A loop proline, flanked by a phenylalanine and a histidine, lay at the heart of the site examined on a Verrucomicrobiota type II toxin-antitoxin mRNA interferase toxin of the RelE/StbE family. All structures and binding effects described here came from computation rather than measurement.

Target sequence (possibly a single domain): MSQATEIYSREFDSVFLKLPPRIRELVEAKIRDLGSHLADFPHRRLKGRSEYRLRAGDYRIIYEFDRARNILYLIAIGHRREVYR

Starting antibody Fv: VH: EVQLQESGPSLVKPSQTLSLTCSVTGDSITSHYWSWIRKFPGNKLEYMGYIDTDGEADYHPSLKSRISITRDTSKNQYYLQLNSVTTEDTATYYCARGGLDYWGQGTSVTVSS VL: DIVLTQSPATLSVTPGDSVSLSCRASQSISDFLHWYQQKSHESPRLLIKYASTLESGIPSRFSGSGSGTDFTLSINSVETEDFGMYFCQQSDDIPYTFGGGTKLEIK

Predicted structure:
């Protein structure tokens, strides 16, 4: 399957760039995997919201996607207790 | 081209562990997500969980305490273990590729004393 | 969990009839709804993905429609090979869930 186009929000980038190097590598690997399987990835939707979450250790990545256009929107990232507003 | 085949015992006693194997041909198990699904008497289908491309698994919340999905990449196989079974676990068990586009033939498992 | 409710439970028809099977979701699932056929002693076979996309190798008499909460599988001019169980399945949220099925049987 072709890799999705990844679009990152400013909020995502501001948190991501401050993460320890090992956590950044884990997050990048998880995003790449999600983006190569958008159509058949086991997406987990946030309760009562349009966004989805992806787990990376103790961190959570909040995303949306457009299956037809193969686009992945990285909305936010944070520690699992802090990222859900 | 892609084929999946379940194997394992057809009869398991209550409180024992159900162990099933899915053998995959025509595709690499490291290139996709792989699932276990079961069909109860009365035609109710339940998604049990999956194993991802990195070999990590995630499970239906109702089964989380007693289920394990693992793989052996050298054999191109992945596995289901379901602990502490009861008669309510009697079902036909299927393995399936991530998007549920390819299914195995299914294996009937009866849990009975 | 997203509940999928299929109706009717059973359809009794004569070959040549056209039929529609309903699947209703407990919340919006966009177009993340898929249809399967399961004949006696066989595994499920994917017919329609994403509400309306016909899977390769599936006869054109099958079609799907709907979005959000209400979905329909249509069979135009049922053939004898079409009798069996039909299930809908959602992929909007893990765990995936299935409808209770509709049995299509000969009258």
């Amino acid at each position: 399957m072709s890799q999705a186009t990844e679009i990152y929000s400013r909020e995502f980038d501001s948190v991501f760039l401050k993460l320890p190097p090992r956590i950044r590598e884990l997050v990048e690997a998880k995003i790449r995997d999600l983006g190569s399987h958008l159509a058949d990835f086991p997406h987990r939707r946030l309760k009562g919201r349009s966004e989805y979450r992806l787990r990376a250790g103790d961190y959570r990545i909040i995303y949306e996607f457009d299956r037809a256009r193969n686009i992945l929107y990285l909305i936010a990232i944070g520690h699992r207790r802090e990222v859900y507003r | 081209e892609v084929q999946l085949q379940e194997s394992g015992p057809s009869l398991v006693k209550p409180s024992q562990t159900l162990s099933l194997t899915c053998s995959v041909t025509g595709d690499s198990i490291t290139s996709h997500y792989w699932s276990w699904i079961r069909k109860f008497p009365g035609n109710k289908l339940e998604y049990m969980g999956y194993i991802d491309t990195d070999g990590e698994a995630d499970y239906h919340p109702s089964l989380k305490s007693r289920i394990s999905i693992t793989r052996d990449t050298s054999k191109n196989q992945y596995y289901l273990q379901l602990n502490s079974v009861t008669t309510e676990d009697t079902a036909t068990y299927y393995c399936a590729r991530g998007g549920l586009d390819y299914w195995g033939q299914g294996t009937s498992v009866t849990v009975s004393s | 969990d997203i509940v999928l409710t299929q109706s009717p439970a059973t359809l009794s028809v004569t070959p040549g009839d056209s039929v529609s099977l309903s699947c209703r979701a407990s919340q919006s699932i966009s177009d993340f709804l898929h249809w399967y056929q399961q004949k006696s002693h066989e595994s499920p076979r994917l017919l329609i993905k994403y509400a309306s996309t016909l899977e390769s190798g599936i006869p054109s008499r099958f079609s799907g429609s709907g979005s959000g909460t209400d979905f329909t599988l249509s069979i135009n001019s049922v053939e004898t090979e079409d009798f069996g169980m039909y299930f809908c399945q959602q992929s909007d949220d893990i765990p995936y869930t299935f409808g209770g099925g509709t049995k299509l049987e000969i009258k």

HC and LC denote the antibody's heavy and light chains, each numbered sequentially. Each trial modified the template, meaning the best design up to that point.

Initially, target Pro42 was contacted by HC Tyr33, HC Tyr50 and LC Ile94. HC Asp58, LC Asp92 and LC Asp31 formed salt bridges with target Arg44, Arg45 and Arg67, respectively, while HC Tyr33 and Thr53 hydrogen-bonded to target Asp33 on a helix.

Trial 1 combined HC Asp52→Gln (CDR-H2) with LC Tyr50→Phe (CDR-L2). The aspartate had grazed target Lys30, and the tyrosine had packed against target Arg67 and hydrogen-bonded to the Ala39 backbone. All told, the variant was predicted to bind more strongly, and it became the template. HC Gln52 made no stable contact, whereas LC Phe50 rested on both target Ala39 and Arg67, suggesting that nonpolar packing could replace the hydrogen bond.

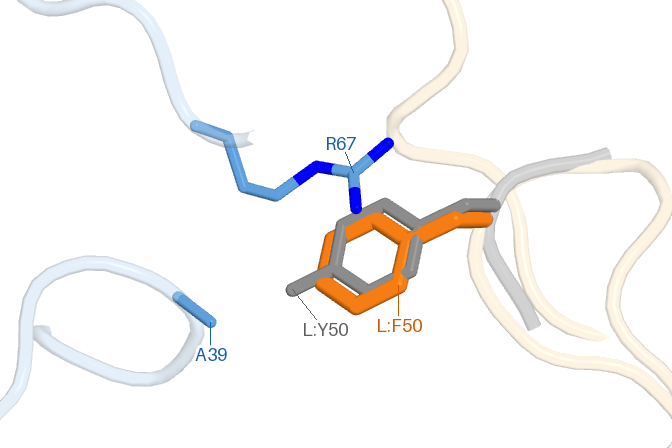
LC Tyr50→Phe beside target Ala39 and Arg67, with the old side chain gray, the new one orange and target residues blue. In every panel, a dashed line is a polar contact in that particular model; the text counts only contacts that most of the models share.

Trial 2 introduced HC Tyr50→Trp and LC Tyr96→Asp (CDR-L3). HC Tyr50 had lain against target Pro42, and LC Tyr96 had brushed target Asp40, Phe41 and Pro42. The computed affinity trailed the template's by a wide margin. No reliable complex was obtained; the larger ring may have crowded the proline, or the new carboxylate may have repelled target Asp40.

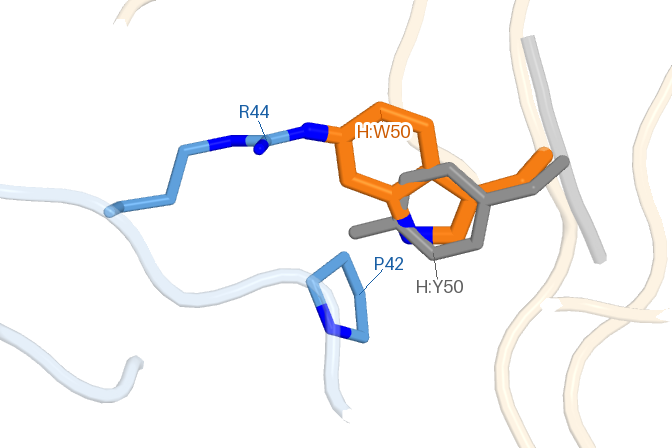
HC Tyr50→Trp with target Pro42 and Arg44.

Trial 3 paired HC Tyr33→Leu (CDR-H1) with LC Phe50→Tyr. The former position had covered target Phe41 and Pro42, the latter Ala39 and Arg67. The variant was judged a probably weaker binder. HC Leu33 reached target His37, Phe41 and Pro42, and LC Tyr50 regained its hydrogen bond to the target backbone, so lost contacts did not explain the decline.

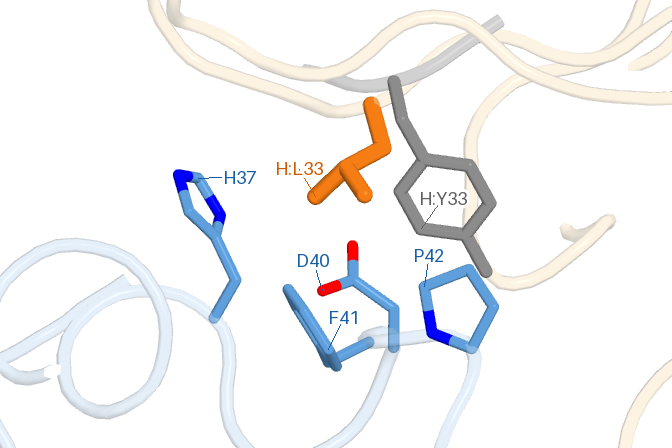
HC Tyr33→Leu with target His37, Asp40, Phe41 and Pro42.

Trial 4 tested HC His32→Glu and LC Asp93→Thr. The histidine had lightly touched target His37 and Asp40; the aspartate had packed on target Arg45 and hydrogen-bonded to its backbone. Predicted binding increased, and both substitutions were retained. LC Thr93 preserved both interactions without a charge, while HC Glu32 sat near the like-charged target Asp40. Threonine thus seemed the likelier contributor, although the contacts offered no clear explanation.

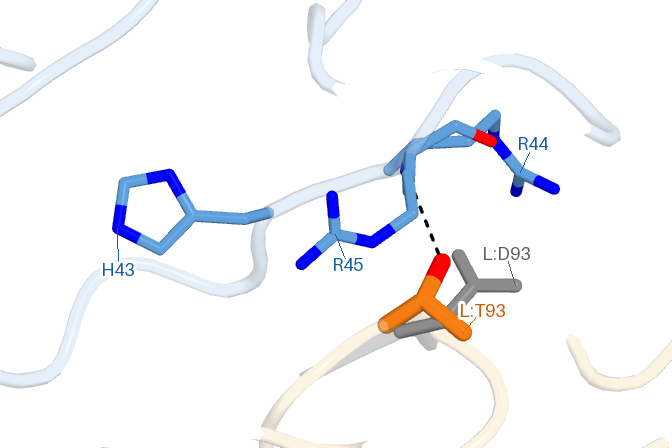
LC Asp93→Thr with target His43, Arg44 and Arg45.

Trial 5 made the reversions LC Phe50→Tyr and Thr93→Asp, at positions contacting target Ala39 and Arg67, and target Arg45, respectively. Overall, the variant was expected to bind far more weakly. Both residues kept those contacts, and LC Tyr50 again hydrogen-bonded to target Ala39, but LC Ile94 slipped off target Pro42. The result supported phenylalanine and threonine as a pair, perhaps because their lower polarity made burial less costly.

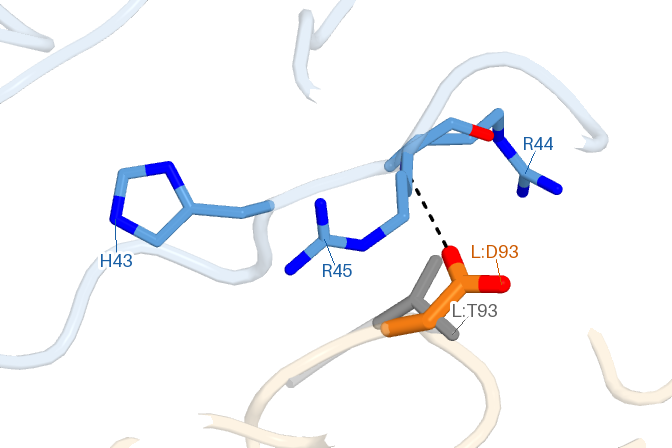
LC Thr93→Asp with target His43, Arg44 and Arg45.

Trial 6 comprised LC Phe50→Val and Ile94→Val. The ring had covered target Ala39 and Arg67, and the isoleucine had packed against target Pro42 and Arg44, with a main-chain hydrogen bond to His43. The modelled affinity fell far below the template's. The complex could not be placed with confidence, possibly because the shorter side chains left gaps.

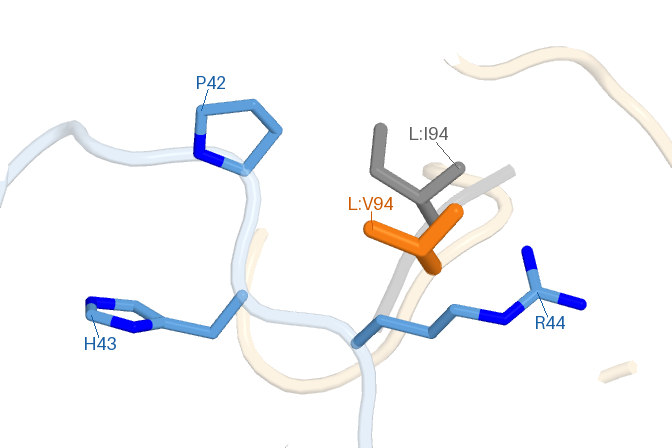
LC Ile94→Val with target Pro42, His43 and Arg44.

Trial 7 joined HC Gln52→Asn, at a position barely reaching target Lys30, to LC Asp92→Trp, which replaced the salt-bridge partner of target Arg45. The prediction marked this as a much poorer binder. No dependable binding mode emerged, and exchanging a paired charge for a bulky indole was the more plausible cause.

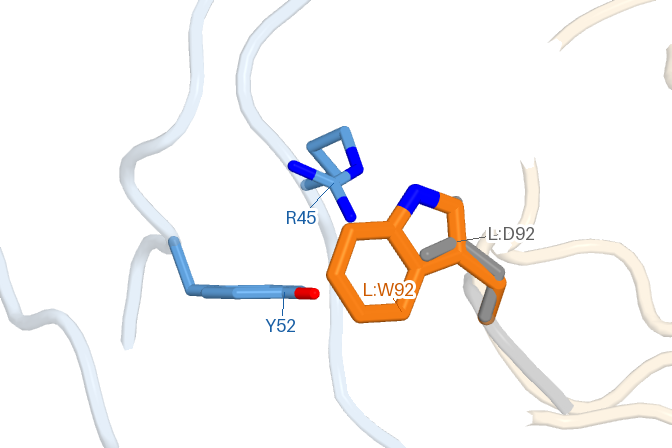
LC Asp92→Trp with target Arg45 and Tyr52, the variant laid onto the earlier design's pose.

Trial 8 combined HC Gln52→Asp, Thr53→Lys and Gly98→Ile (CDR-H3). The glutamine and glycine had only skimmed target Lys30 and Asp40, respectively, and the threonine had packed on and hydrogen-bonded to target Asp33. Computed binding rose, and all three substitutions entered the template. HC Lys53 formed a salt bridge with target Asp33, HC Ile98 packed against target Pro42, and HC Asp52 stayed peripheral. HC Glu32 no longer lay close to target Asp40, though HC Ser31 lost a hydrogen bond to target His37. Charge pairing, added nonpolar contact and relieved repulsion may each have helped.

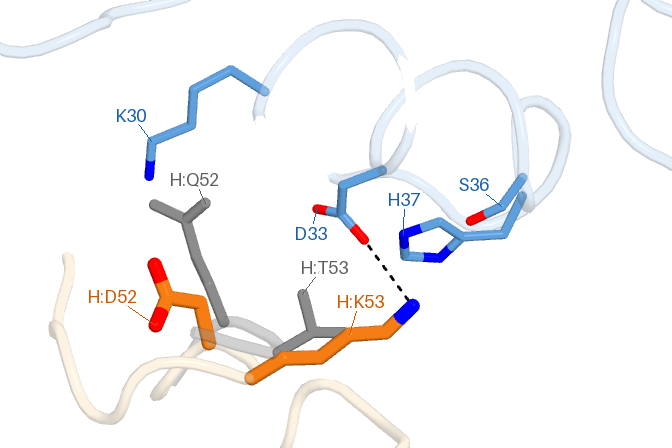
HC Thr53→Lys and Gln52→Asp with target Lys30, Asp33, Ser36 and His37.

Trial 9 introduced HC Ile98→Thr and LC Thr93→His, whose original side chains had met target Pro42 and Arg45, respectively. On balance, the variant was predicted to bind much less tightly. Its placement was uncertain; reduced nonpolar contact at the proline or a poorly fitting imidazole could have been responsible.

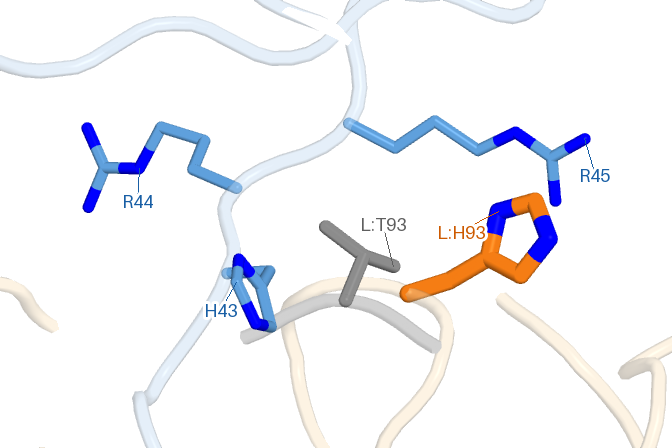
LC Thr93→His with target His43, Arg44 and Arg45.

Trial 10 tested LC Thr93→Tyr and Ile94→Phe, neighbors that had together gripped target Pro42 through Arg45. The expected affinity lagged far behind the template's. The rings still packed on target Arg45 and Arg44, but the hydrogen bonds to the target backbone and this segment's Pro42 contact disappeared. Their bulk probably held the loops apart, and new salt bridges from HC Glu56 and Asp58 to target Arg55 did not compensate.

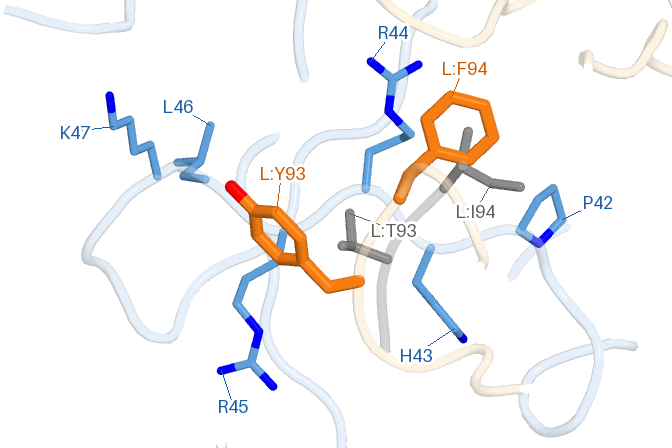
LC Thr93→Tyr and Ile94→Phe with target residues Pro42 through Lys47.

Trial 11 paired LC Phe32→Ile (CDR-L1) with LC Thr93→Val. The phenylalanine had lain against target Phe65 and Arg67, and the threonine had hydrogen-bonded to the target Arg45 backbone. The variant was assessed as likely to bind far worse, and no credible complex was found. Valine matched threonine's shape but lacked its hydroxyl, and isoleucine offered no flat aromatic face; either loss may have mattered.

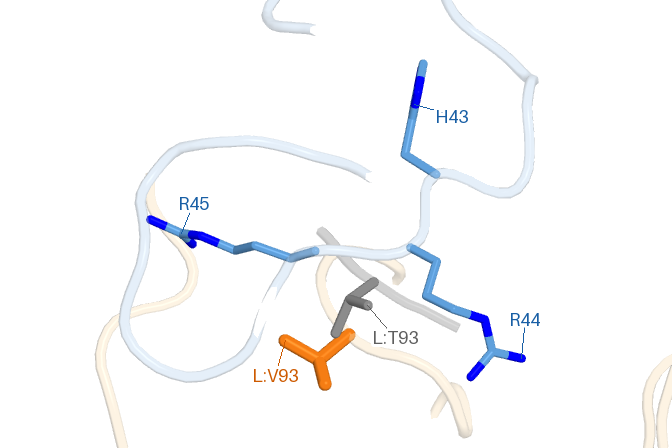
LC Thr93→Val with target His43, Arg44 and Arg45.

Trial 12 comprised HC Lys53→Thr, HC Gly99→Arg and LC Thr93→Glu. These residues had, in order, paired with target Asp33, grazed target Asp40 and bound the target Arg45 backbone. Predicted binding decreased sharply. HC Arg99 and LC Glu93 made salt bridges with target Asp40 and Arg45, but HC Thr53 lacked a stable contact and the backbone hydrogen bond vanished. The new ion pairs were apparently worth less than the interactions surrendered.

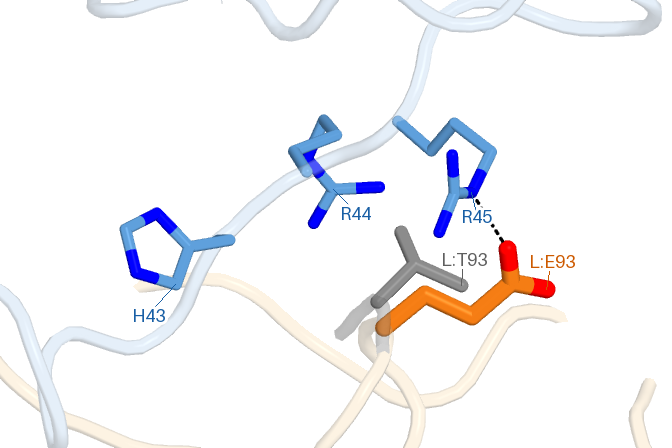
LC Thr93→Glu with target His43, Arg44 and Arg45.

Trial 13 examined HC Ile98→Tyr, at a target Pro42 contact, with LC Ser30→Ala, at a position lacking any steady contact. Taken together, the substitutions were computed to weaken binding greatly. No trustworthy complex resulted, perhaps because tyrosine was too large for the space beside the proline.

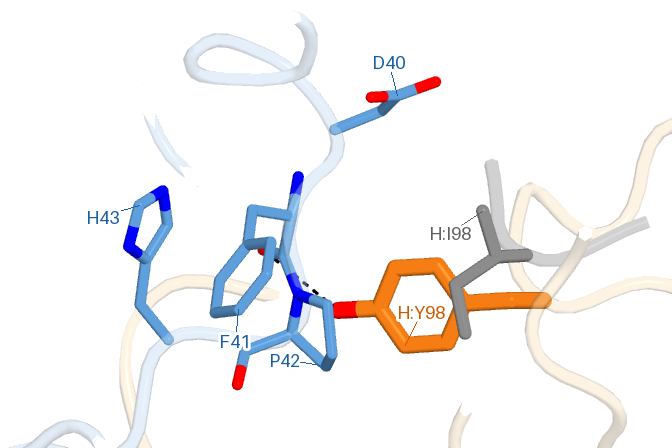
HC Ile98→Tyr with target Asp40, Phe41, Pro42 and His43.

Trial 14 combined HC Tyr33→Ala and Tyr50→Phe. HC Tyr33 had hydrogen-bonded to target Asp33 and packed across Asp33, His37, Phe41 and Pro42; HC Tyr50 had touched Pro42. The predicted affinity fell far short of the template's. HC Phe50 contacted target Pro42 and Arg44, but HC Ala33 scarcely reached the proline, and LC Thr93 lost target Arg45. Despite new salt bridges elsewhere, removing the broad ring seemed to have shifted the interface unfavorably.

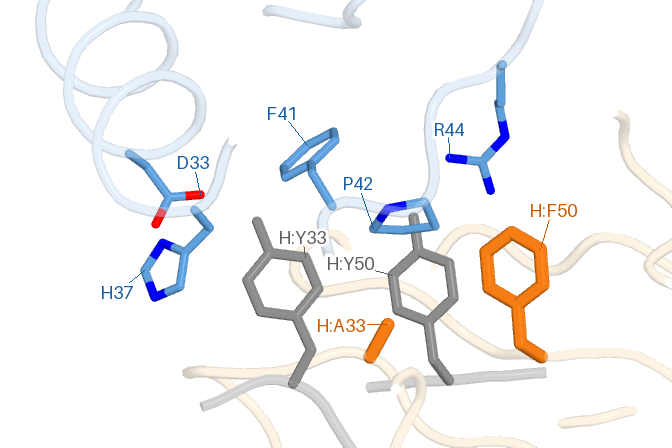
HC Tyr33→Ala and Tyr50→Phe with target Asp33, His37, Phe41, Pro42 and Arg44.

Trial 15 introduced HC Asp52→Phe and LC Tyr96→His. The old residues had made only glancing contact, with target Lys30 and with target Asp40 through Pro42, respectively. The variant was rated a probably poorer binder. HC Phe52 packed on target Phe41 and Pro42, while LC His96 merely grazed Pro42. The added packing left the decline unexplained, although the smaller, more polar histidine may have contributed.

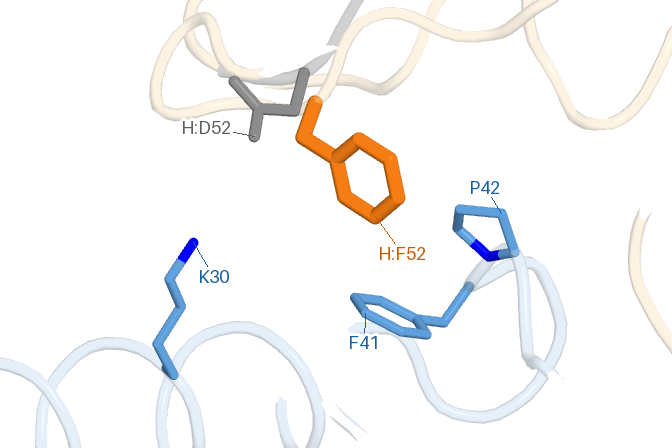
HC Asp52→Phe with target Lys30, Phe41 and Pro42.

Trial 16 tested HC Tyr33→Trp and LC Asp31→Gly. The tyrosine had spanned target Asp33, His37, Phe41 and Pro42, and the aspartate had paired with target Arg67. Modelled binding dropped steeply. HC Trp33 retained the packing but not the hydrogen bond to target Asp33, and LC Gly31 made no lasting contact, so either polar loss could have been the cause.

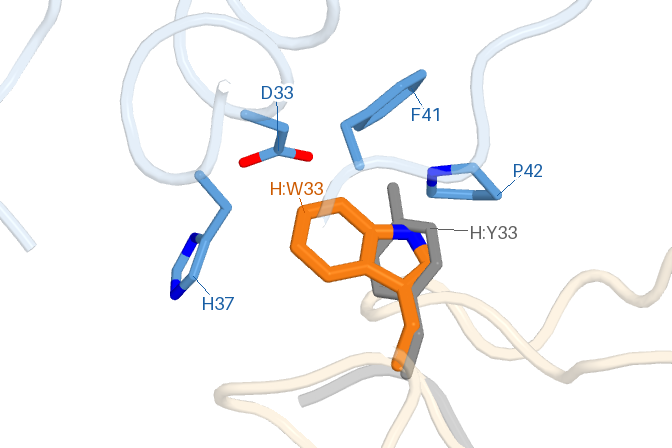
HC Tyr33→Trp with target Asp33, His37, Phe41 and Pro42.

Trial 17 comprised HC Tyr33→Gln, HC Ile98→Gly and LC Asp31→Asn. The two HC residues had packed around target Pro42, and the aspartate had formed a salt bridge with target Arg67. All told, the variant was expected to bind far more weakly. Its orientation was unresolved, plausibly because central packing and a flanking charge were removed together.

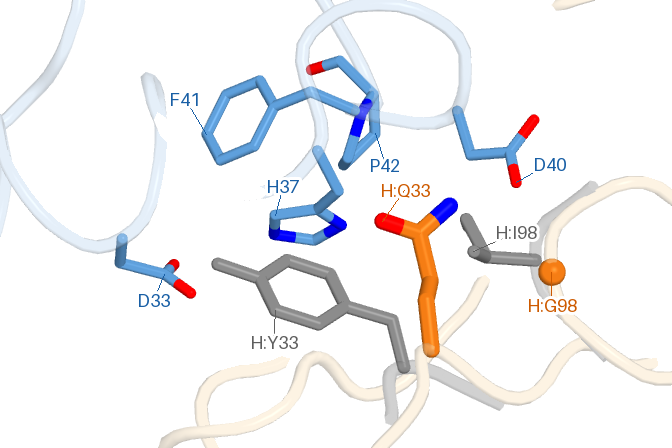
HC Tyr33→Gln and Ile98→Gly with target Asp33, His37, Asp40, Phe41 and Pro42, the variant laid onto the earlier design's pose.

Trial 18 paired HC Glu56→Asp with LC Tyr96→Phe, replacing residues that had brushed target Lys30 and target Asp40 through Pro42, respectively. The computed affinity roughly equaled that of the template, which was kept. HC Asp56 had no stable contact and LC Phe96 packed on target Pro42, suggesting that the tyrosine hydroxyl was dispensable.

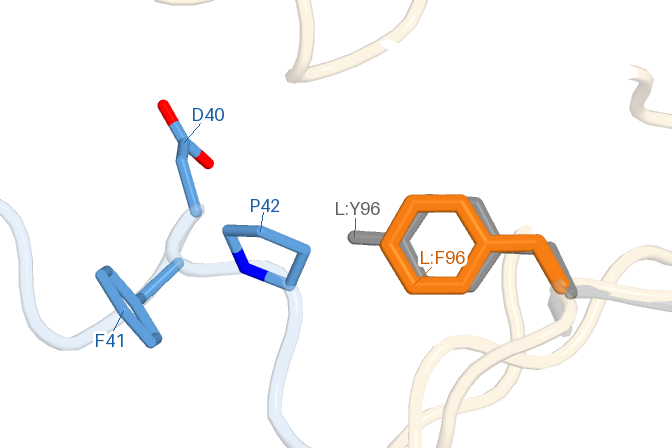
LC Tyr96→Phe with target Asp40, Phe41 and Pro42.

The best design overall came from trial 8 and was predicted to bind far more strongly than the starting antibody, with a confidently modelled interface. It carried HC His32→Glu, Thr53→Lys and Gly98→Ile, together with LC Tyr50→Phe and Asp93→Thr.

Final sequence: VH: EVQLQESGPSLVKPSQTLSLTCSVTGDSITSEYWSWIRKFPGNKLEYMGYIDKDGEADYHPSLKSRISITRDTSKNQYYLQLNSVTTEDTATYYCARIGLDYWGQGTSVTVSS VL: DIVLTQSPATLSVTPGDSVSLSCRASQSISDFLHWYQQKSHESPRLLIKFASTLESGIPSRFSGSGSGTDFTLSINSVETEDFGMYFCQQSDTIPYTFGGGTKLEIK

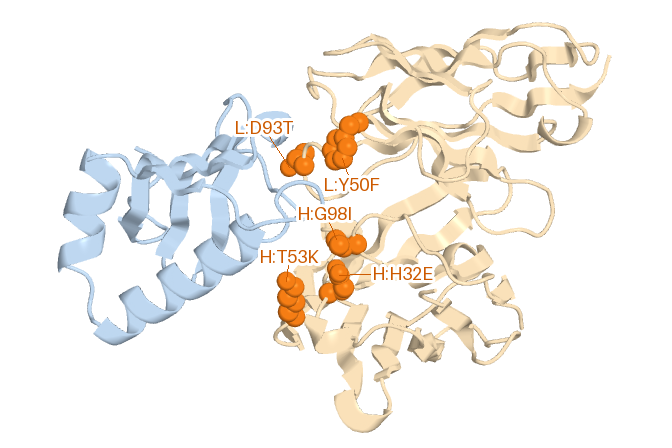
The final complex, with the target pale blue, the antibody pale orange and side chains differing from the start as orange spheres.

The predictions favored close nonpolar packing around target Pro42, supplied by tyrosines at HC 33 and 50 and isoleucines at HC 98 and LC 94. Target Asp33 was best served by the hydroxyl of HC Tyr33 and a lysine at HC 53. Target Arg44, Arg45 and Arg67 were matched by aspartates at HC 58, LC 92 and LC 31. Phenylalanines at LC 32 and 50 covered target Phe65, Arg67 and Ala39, and LC 93 suited a small, neutral side chain able to hydrogen-bond to the target Arg45 backbone.

The predictions disfavored replacing HC Tyr33, enlarging or shrinking the isoleucines, removing the paired aspartates at LC 31 and 92, and adding salt bridges at the expense of backbone hydrogen bonds. Because every trial changed several residues, these preferences remained inferences from combinations.